Minibinder variants against an anti-sigma factor antagonist

The target was the anti-sigma factor antagonist from Thermomonosporaceae.

Target sequence: MGLALHTTRQDGRATIAARGSIDLHSSDELRSRLTELVDAGEREVVVDLTAVDFCDSSGLNVLVRAYKHARAQNATLTVTGAYGRVENVLRTTGLDRFLIGGAAGEGVGT

Starting binder sequence: SAEEMYRATARAFRAGDDIRAVLDRALALAKVVGKENPYFAQVYRFLESLKGELEPEELRIIVRRLLRDLREWLRERRRRNGLPPAPLEDV

Here is the predicted structure of the unmutated complex.
Amino acid sequence: MGLALHTTRQDGRATIAARGSIDLHSSDELRSRLTELVDAGEREVVVDLTAVDFCDSSGLNVLVRAYKHARAQNATLTVTGAYGRVENVLRTTGLDRFLIGGAAGEGVGT
Amino acid sequence: SAEEMYRATARAFRAGDDIRAVLDRALALAKVVGKENPYFAQVYRFLESLKGELEPEELRIIVRRLLRDLREWLRERRRRNGLPPAPLEDV
């Protein structure tokens, strides 16, 4: 089962909705699409993971690299809709602190 | 012991030591603890694969989370085993 991507743009936000699995075989397509959005000047990019049932380290690497790329261009990248195994891996790795909206900066206590 | 590994790693973290070295020490502890708790085995596998993609700022946040999780588990394991609380300082 592959990955399907759908991009919408509204109110200064670009949302890319992913469906399927983000793994070694599909992550390059997601990477390319996210890079294109940021390079085009989108200031807020949201990756909607509501329909994603699997994400491995290749998928996490893509999300992290896109997050860093957006920051370097004074844009934001967040994810939304993560559930089950995908949500759990974001929490266990600590990546939720960067990628999930509303949590950025919190928990960076001493 | 796992407690000794935690204390040394947490001290290195608080001292601002090289975060990549601190991460490797924290991951070594997670691997040891992962023999008893699959959660930490999973954390070990994912973070080993991701660590090269992250800058020191991001690594610091992740290492803090991992050390706090390890601390909590070690404290709970001690309680379950009827041992007195260990001096496991937070990070």

All structures and outcomes described here were predicted by computation, and none was measured in an experiment.

Trial 1 made V91F in the starting design, the first parent, and predicted binding was essentially unchanged. Position 91 ends the binder's C-terminal loop, and neither valine nor phenylalanine kept up any contact with the target from there. The mutation was not carried forward.

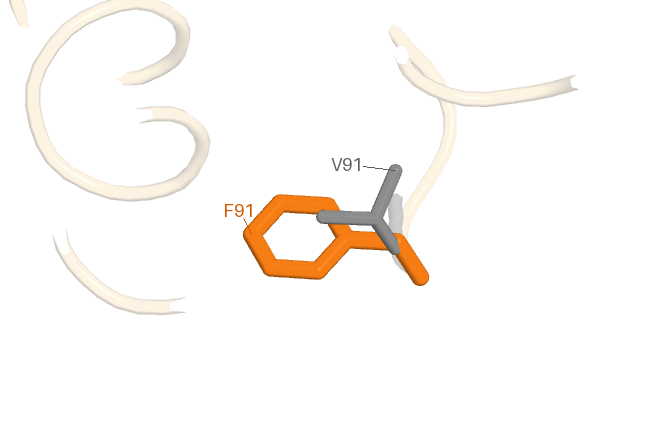
V91F, with the old side chain in gray and the new one in orange; target residues are blue in close-ups, but none is near enough to appear here. Dashes in these pictures mark polar contacts in a single prediction; the text goes by what most predictions agree on, which may be fewer bonds.

Trial 2, V43A, gave a large predicted gain. In binder helix 3, Val43 had rested against the target's Thr92, whereas alanine only grazed it, and the neighboring binder residue Gln42 gained a hydrogen bond to that threonine. Alanine is small and favors a helix, so it may have relieved crowding and let helix 3 settle more comfortably. This variant became the parent.

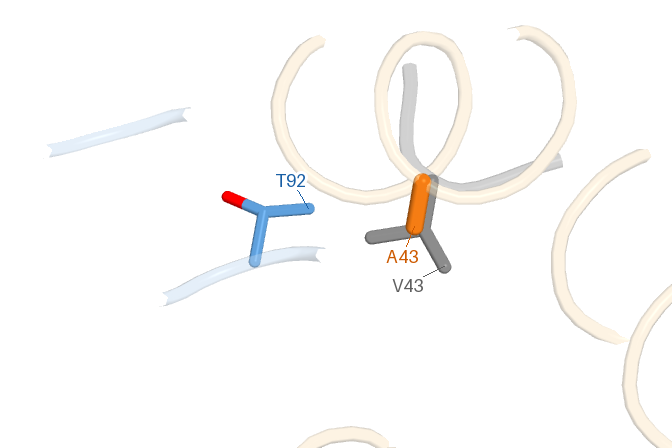
V43A beside the target's Thr92.

In trial 3, Q42A weakened predicted binding. Gln42, in binder helix 3, had lain against the target's Val89 and Thr92 and hydrogen-bonded to the latter. Alanine kept only a marginal contact with Thr92, which suggests that glutamine's reach, its amide or both were useful. The parent kept Gln42.

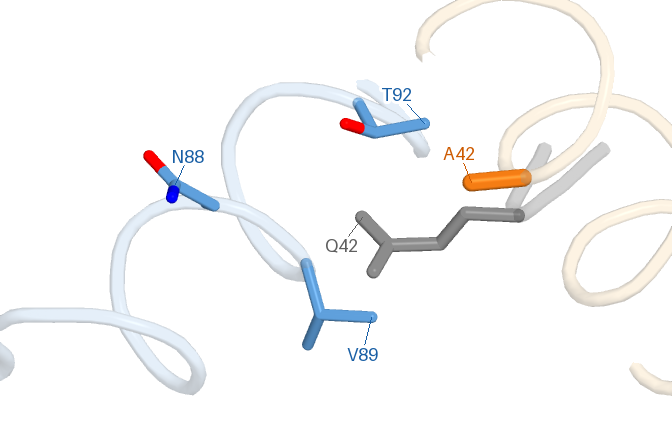
Q42A with the target's Asn88, Val89 and Thr92.

Trial 4 introduced L54Y, and the result was a predicted loss. Leu54, in the loop between binder helices 3 and 4, had touched the target's Val64; tyrosine lay against the target's Leu95 and Phe98 instead. The salt bridge to the target's Lys68 also passed from binder Glu55 to Glu58. The larger ring may have fitted this loop poorly despite finding nonpolar partners, and Leu54 was retained.

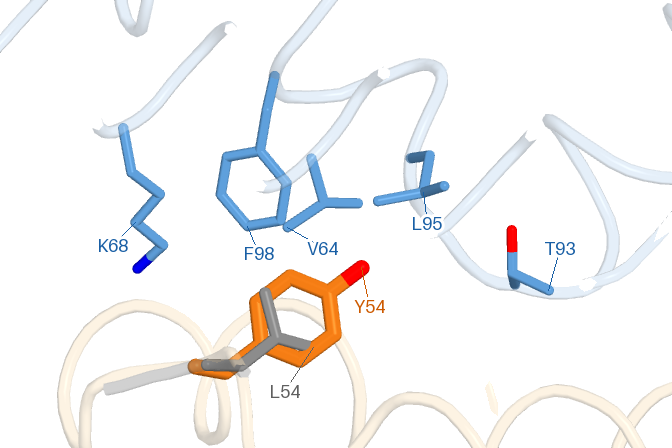
L54Y with the target's Val64, Lys68, Thr93, Leu95 and Phe98.

With L50T in trial 5, predicted binding was much weaker. Leu50 in binder helix 3 had sat against the target's Leu60 and Asn61, while threonine scarcely reached Asn61. The binder moved on the target: its Tyr39 contact and Gln42 hydrogen bond with target Thr92 were lost, and Gln42 bonded to the backbone of target Cys55. Binder Phe46 left the target's Asp56 and met Val64 and Leu95. A shorter, more polar side chain probably could not support this parent's fit near target Leu60. The mutation was dropped.

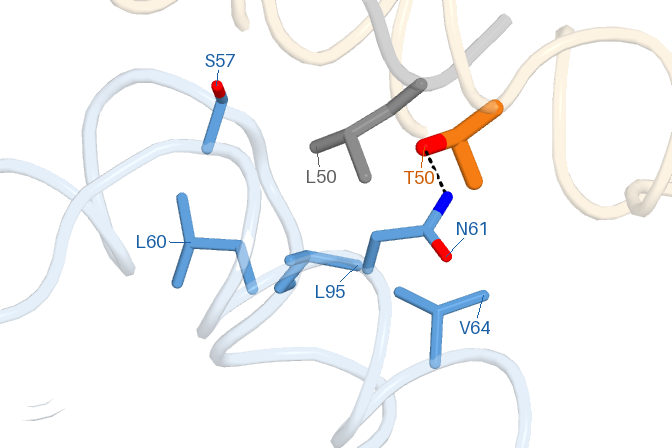
L50T with the target's Ser57, Leu60, Asn61, Val64 and Leu95.

Trial 6, L50V, produced a predicted gain. Valine preserved the contacts with the target's Leu60 and Asn61 and added Val64. Elsewhere, binder Ser49 gained a backbone hydrogen bond with target Asn61, binder Glu58 formed a salt bridge with target Lys68, and binder Ile62 reached target Leu95, although binder Glu53 lost its backbone hydrogen bond with that lysine. Valine has nearly the shape of threonine, with a methyl in place of the hydroxyl, so nonpolar character seemed to matter more than length in this setting. The parent now carried V43A+L50V.

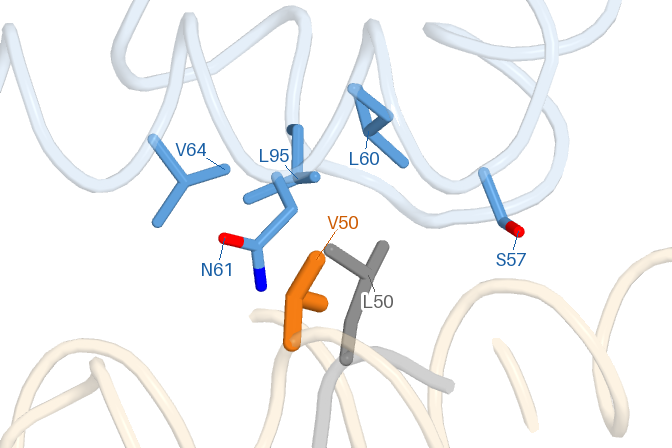
L50V with the target's Ser57, Leu60, Asn61, Val64 and Leu95.

Trial 7 combined L54F+D69R and led to a predicted loss. In the binder loop, Phe54 kept leucine's contact with the target's Val64 and extended to Lys68 and Leu95. In binder helix 4, Asp69 had had no lasting partner, but arginine lay along the target's Arg91 and Thr92. The binder changed position, its Tyr39 moving from target Thr92 to Asn88 and its Gln42 losing the hydrogen bond to Thr92. This trial alone could not divide the loss between the mutations, and the pair was set aside.

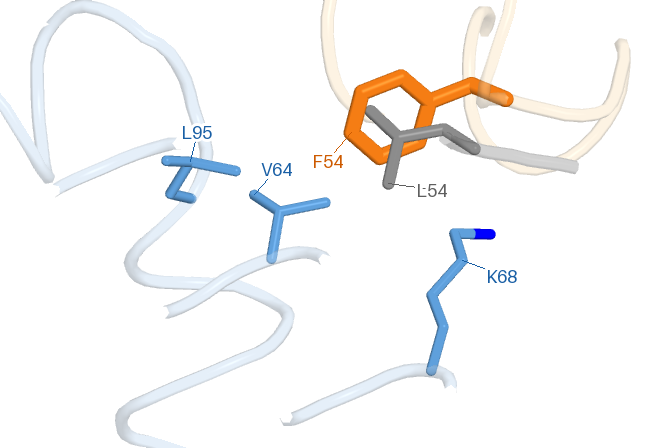
L54F with the target's Val64, Lys68 and Leu95.

Y39I, in trial 8, made predicted binding weaker. From binder helix 3, both tyrosine and isoleucine contacted the target's Thr92, but binder Phe46 lost its contact with target Thr93. Isoleucine thus found no new partner in this arrangement and may have slightly disturbed the packing farther along the helix. The parent stayed as it was.

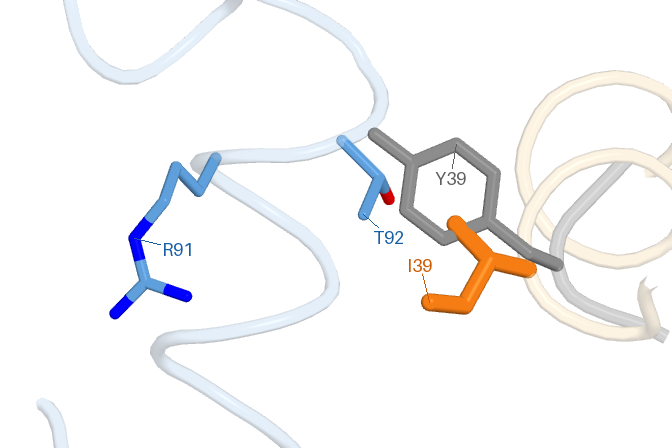
Y39I with the target's Arg91 and Thr92.

Trial 9 made L54F alone, and the predicted loss was large. Where leucine had met only the target's Val64, phenylalanine again added Lys68 and Leu95, and again the binder was displaced. Its Tyr39 and Phe40 reached the target's Asn88 and Thr92, respectively, but its Gln42 lost the hydrogen bond to Thr92 and its Val50 came away from target Leu60. Together with L54Y, this suggested that an aromatic ring was too bulky for the position. The milder loss in trial 7 also implied that D69R had partly compensated there. Leu54 remained.

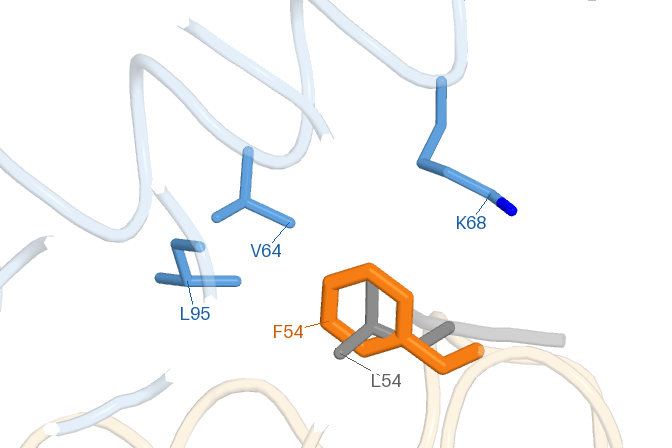
L54F as a single mutation, with the target's Val64, Lys68 and Leu95.

In trial 10, F46V+V50T gave weaker predicted binding. Phe46 in binder helix 3 had spanned the target's Asp56, Ser57, Leu60, Val89 and Thr93, and valine no longer reached Asp56 or Val89. One turn along, Thr50 held the target's Asn61 and Val64 but let go of Leu60. Binder Gln42 also lost its hydrogen bond to target Thr92, and binder Leu54 parted from target Val64. Reduced nonpolar coverage was a plausible cause, though neither mutation could be blamed individually. Neither was kept.

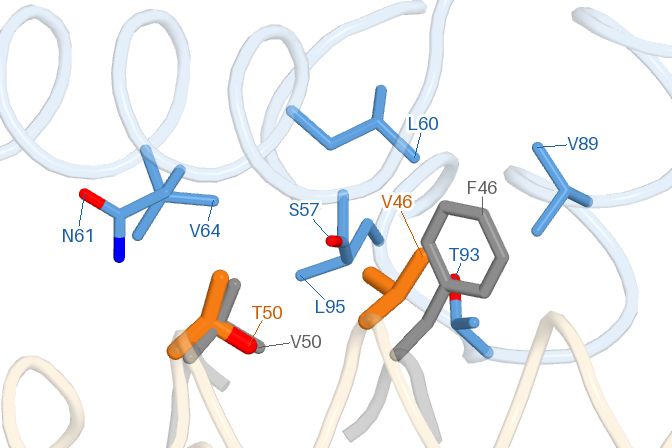
F46V+V50T with the target's Ser57, Leu60, Asn61, Val64, Val89, Thr93 and Leu95.

Trial 11, E58W, brought a large predicted loss. Near the start of binder helix 4, Glu58 had formed a salt bridge with the target's Lys68 and leaned against Phe98. The tryptophan variant could not be placed reliably on the target, so its contacts offered no explanation. Removing the negative charge and adding a bulky ring could each have contributed. The parent retained Glu58.

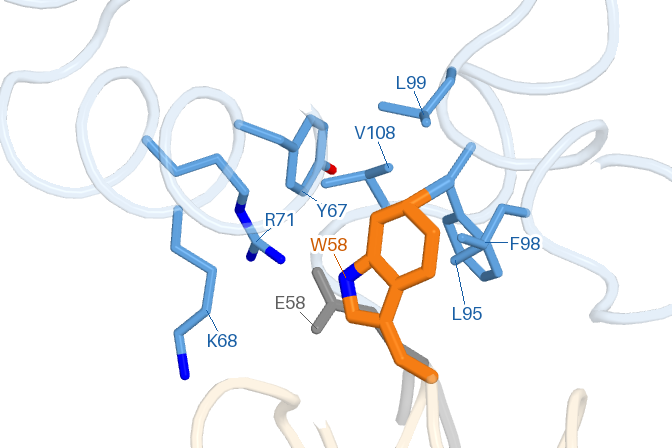
E58W with nearby target residues, including Tyr67, Lys68, Arg71 and Phe98.

Trial 12 made E57R, and predicted binding weakened. Glu57 in binder helix 4 had made no persistent contact, but arginine put a positive charge near the target's Arg71. Binder Glu58 lost its salt bridge to target Lys68 and binder Ile62 left target Leu95, although binder Glu53 regained its backbone hydrogen bond with the lysine. Repulsion from this basic part of the target was the likely cause, a reminder that a position without contacts can still matter. The mutation was discarded.

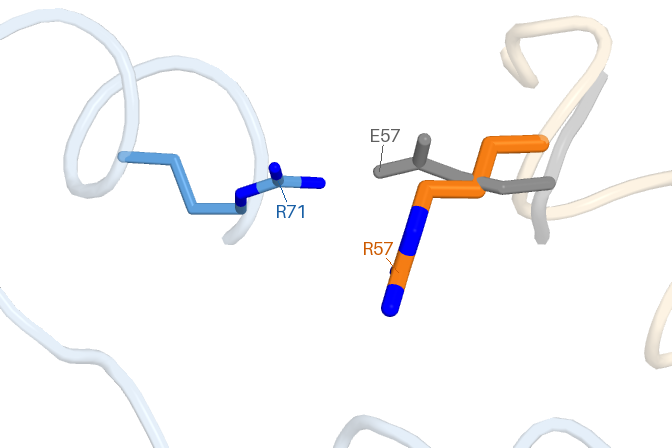
E57R beside the target's Arg71.

Trial 13 combined F46L+D69R and led to a predicted gain. In binder helix 3, Leu46 contacted the target's Leu60 and Leu95, giving up phenylalanine's contacts with Asp56, Ser57, Val89 and Thr93. In helix 4, Arg69 reached the target's Arg91 and Thr92, which aspartate had not engaged. The binder settled into a different position, with its Tyr39 moving from target Thr92 to Arg85 and Asn88, and its Phe40 meeting Thr92. Binder Gln42 lost its hydrogen bond to that threonine, and binder Val50 left target Leu60. Leucine may have suited the nonpolar patch while arginine extended the interface, but their contributions were not separated. Both mutations entered the parent.

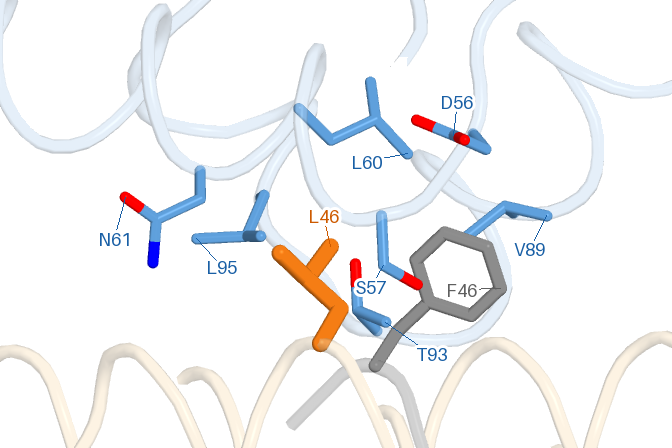
F46L with the target's Asp56, Ser57, Leu60, Asn61, Val89, Thr93 and Leu95.

Trial 14 made Y39I in this new parent, and predicted binding was stronger. Tyr39 had contacted the target's Arg85 and Asn88; isoleucine kept both and added Val89 and Thr92. Binder Gln42 gained a hydrogen bond to the backbone of target Cys55 and a backbone hydrogen bond with target Ser57. The same mutation had been a predicted loss in trial 8, so the binder's new position had probably brought residue 39 to a surface better suited to a compact, branched side chain. Y39I was carried forward.

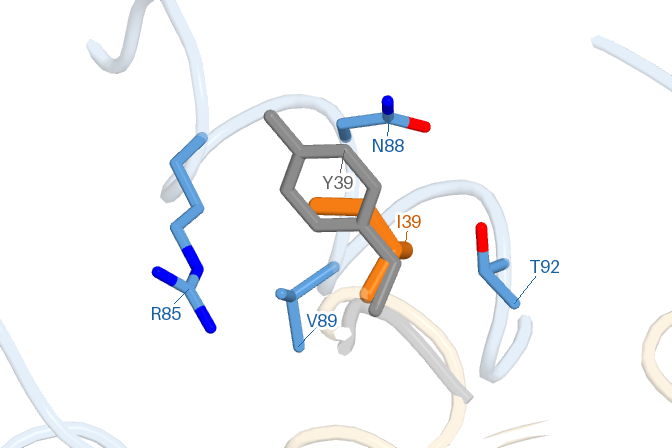
Y39I with the target's Arg85, Asn88, Val89 and Thr92.

V50T, in trial 15, left predicted binding about level. From binder helix 3, threonine touched the target's Asn61 and Val64 just as valine had. In the earlier variants with Thr50, the position had lost a contact with target Leu60, whereas this parent's Val50 had none to lose, which may explain why a hydroxyl was now tolerated. The parent kept valine.

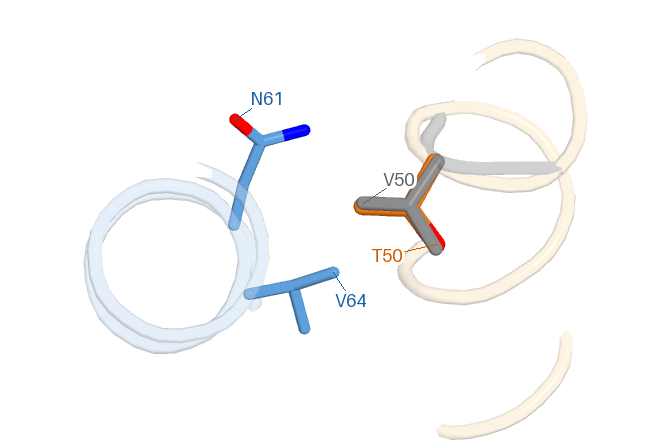
V50T with the target's Asn61 and Val64.

Trial 16, R69S, made no appreciable difference to predicted binding. Arg69 in binder helix 4 had lain against the target's Arg91 and Thr92 and hydrogen-bonded to Thr92. Serine still touched that threonine and bonded to its backbone, while binder Glu58 gained close contact with target Lys68. A small polar residue apparently served as well, so arginine's length and positive charge seemed dispensable. The mutation was not adopted.

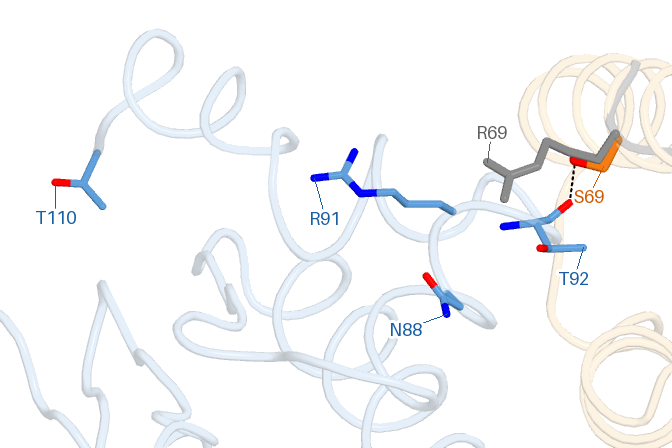
R69S with the target's Asn88, Arg91, Thr92 and Thr110.

The best design overall was the parent from trial 14, carrying Y39I+V43A+F46L+L50V+D69R. Its predicted binding was much stronger than that of the starting design, and its interface was modelled with confidence.

Final binder sequence: SAEEMYRATARAFRAGDDIRAVLDRALALAKVVGKENPIFAQAYRLLESVKGELEPEELRIIVRRLLRRLREWLRERRRRNGLPPAPLEDV

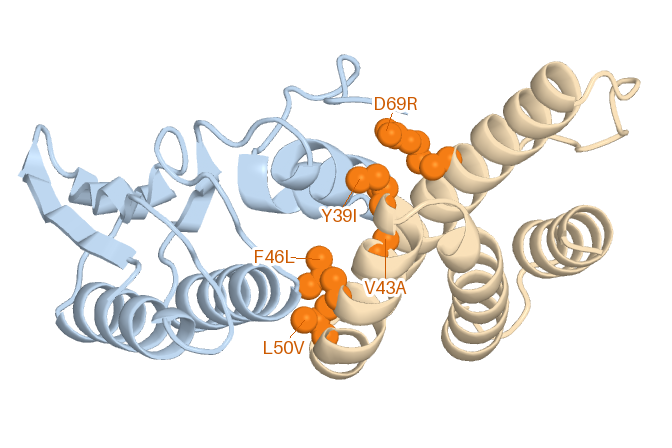
The whole final complex, with the target in pale blue, the binder in pale orange and the side chains that differ from the start as orange spheres.

The predictions favored a binder whose helix 3 met the target with compact, mostly nonpolar side chains. Alanine was strongly preferred to valine at binder position 43, beside target Thr92. Leucine at 46, introduced together with Arg69, covered the target's Leu60 and Leu95, and only in that background was isoleucine favored at 39, against the target's Arg85, Asn88, Val89 and Thr92. Valine at 50 suited the target's Asn61 and Val64, while glutamine at 42 supplied hydrogen bonds to the target's Cys55 and Ser57.

In helix 4, the favored design paired binder Glu58 with target Lys68 and placed a hydrogen-bonding residue at 69 beside target Thr92, where arginine and serine did about equally well. Other modelled contacts were never varied: binder Ile61 and Ile62 lay against target Phe98, binder Glu53 formed a salt bridge with target Arg65, and the binder's own Arg65 formed one with target Asp96. The predictions argued against aromatic rings in place of binder Leu54, alanine at 42, tryptophan at 58 and arginine at 57 near target Arg71, and against threonine at 50 whenever that position was in contact with target Leu60.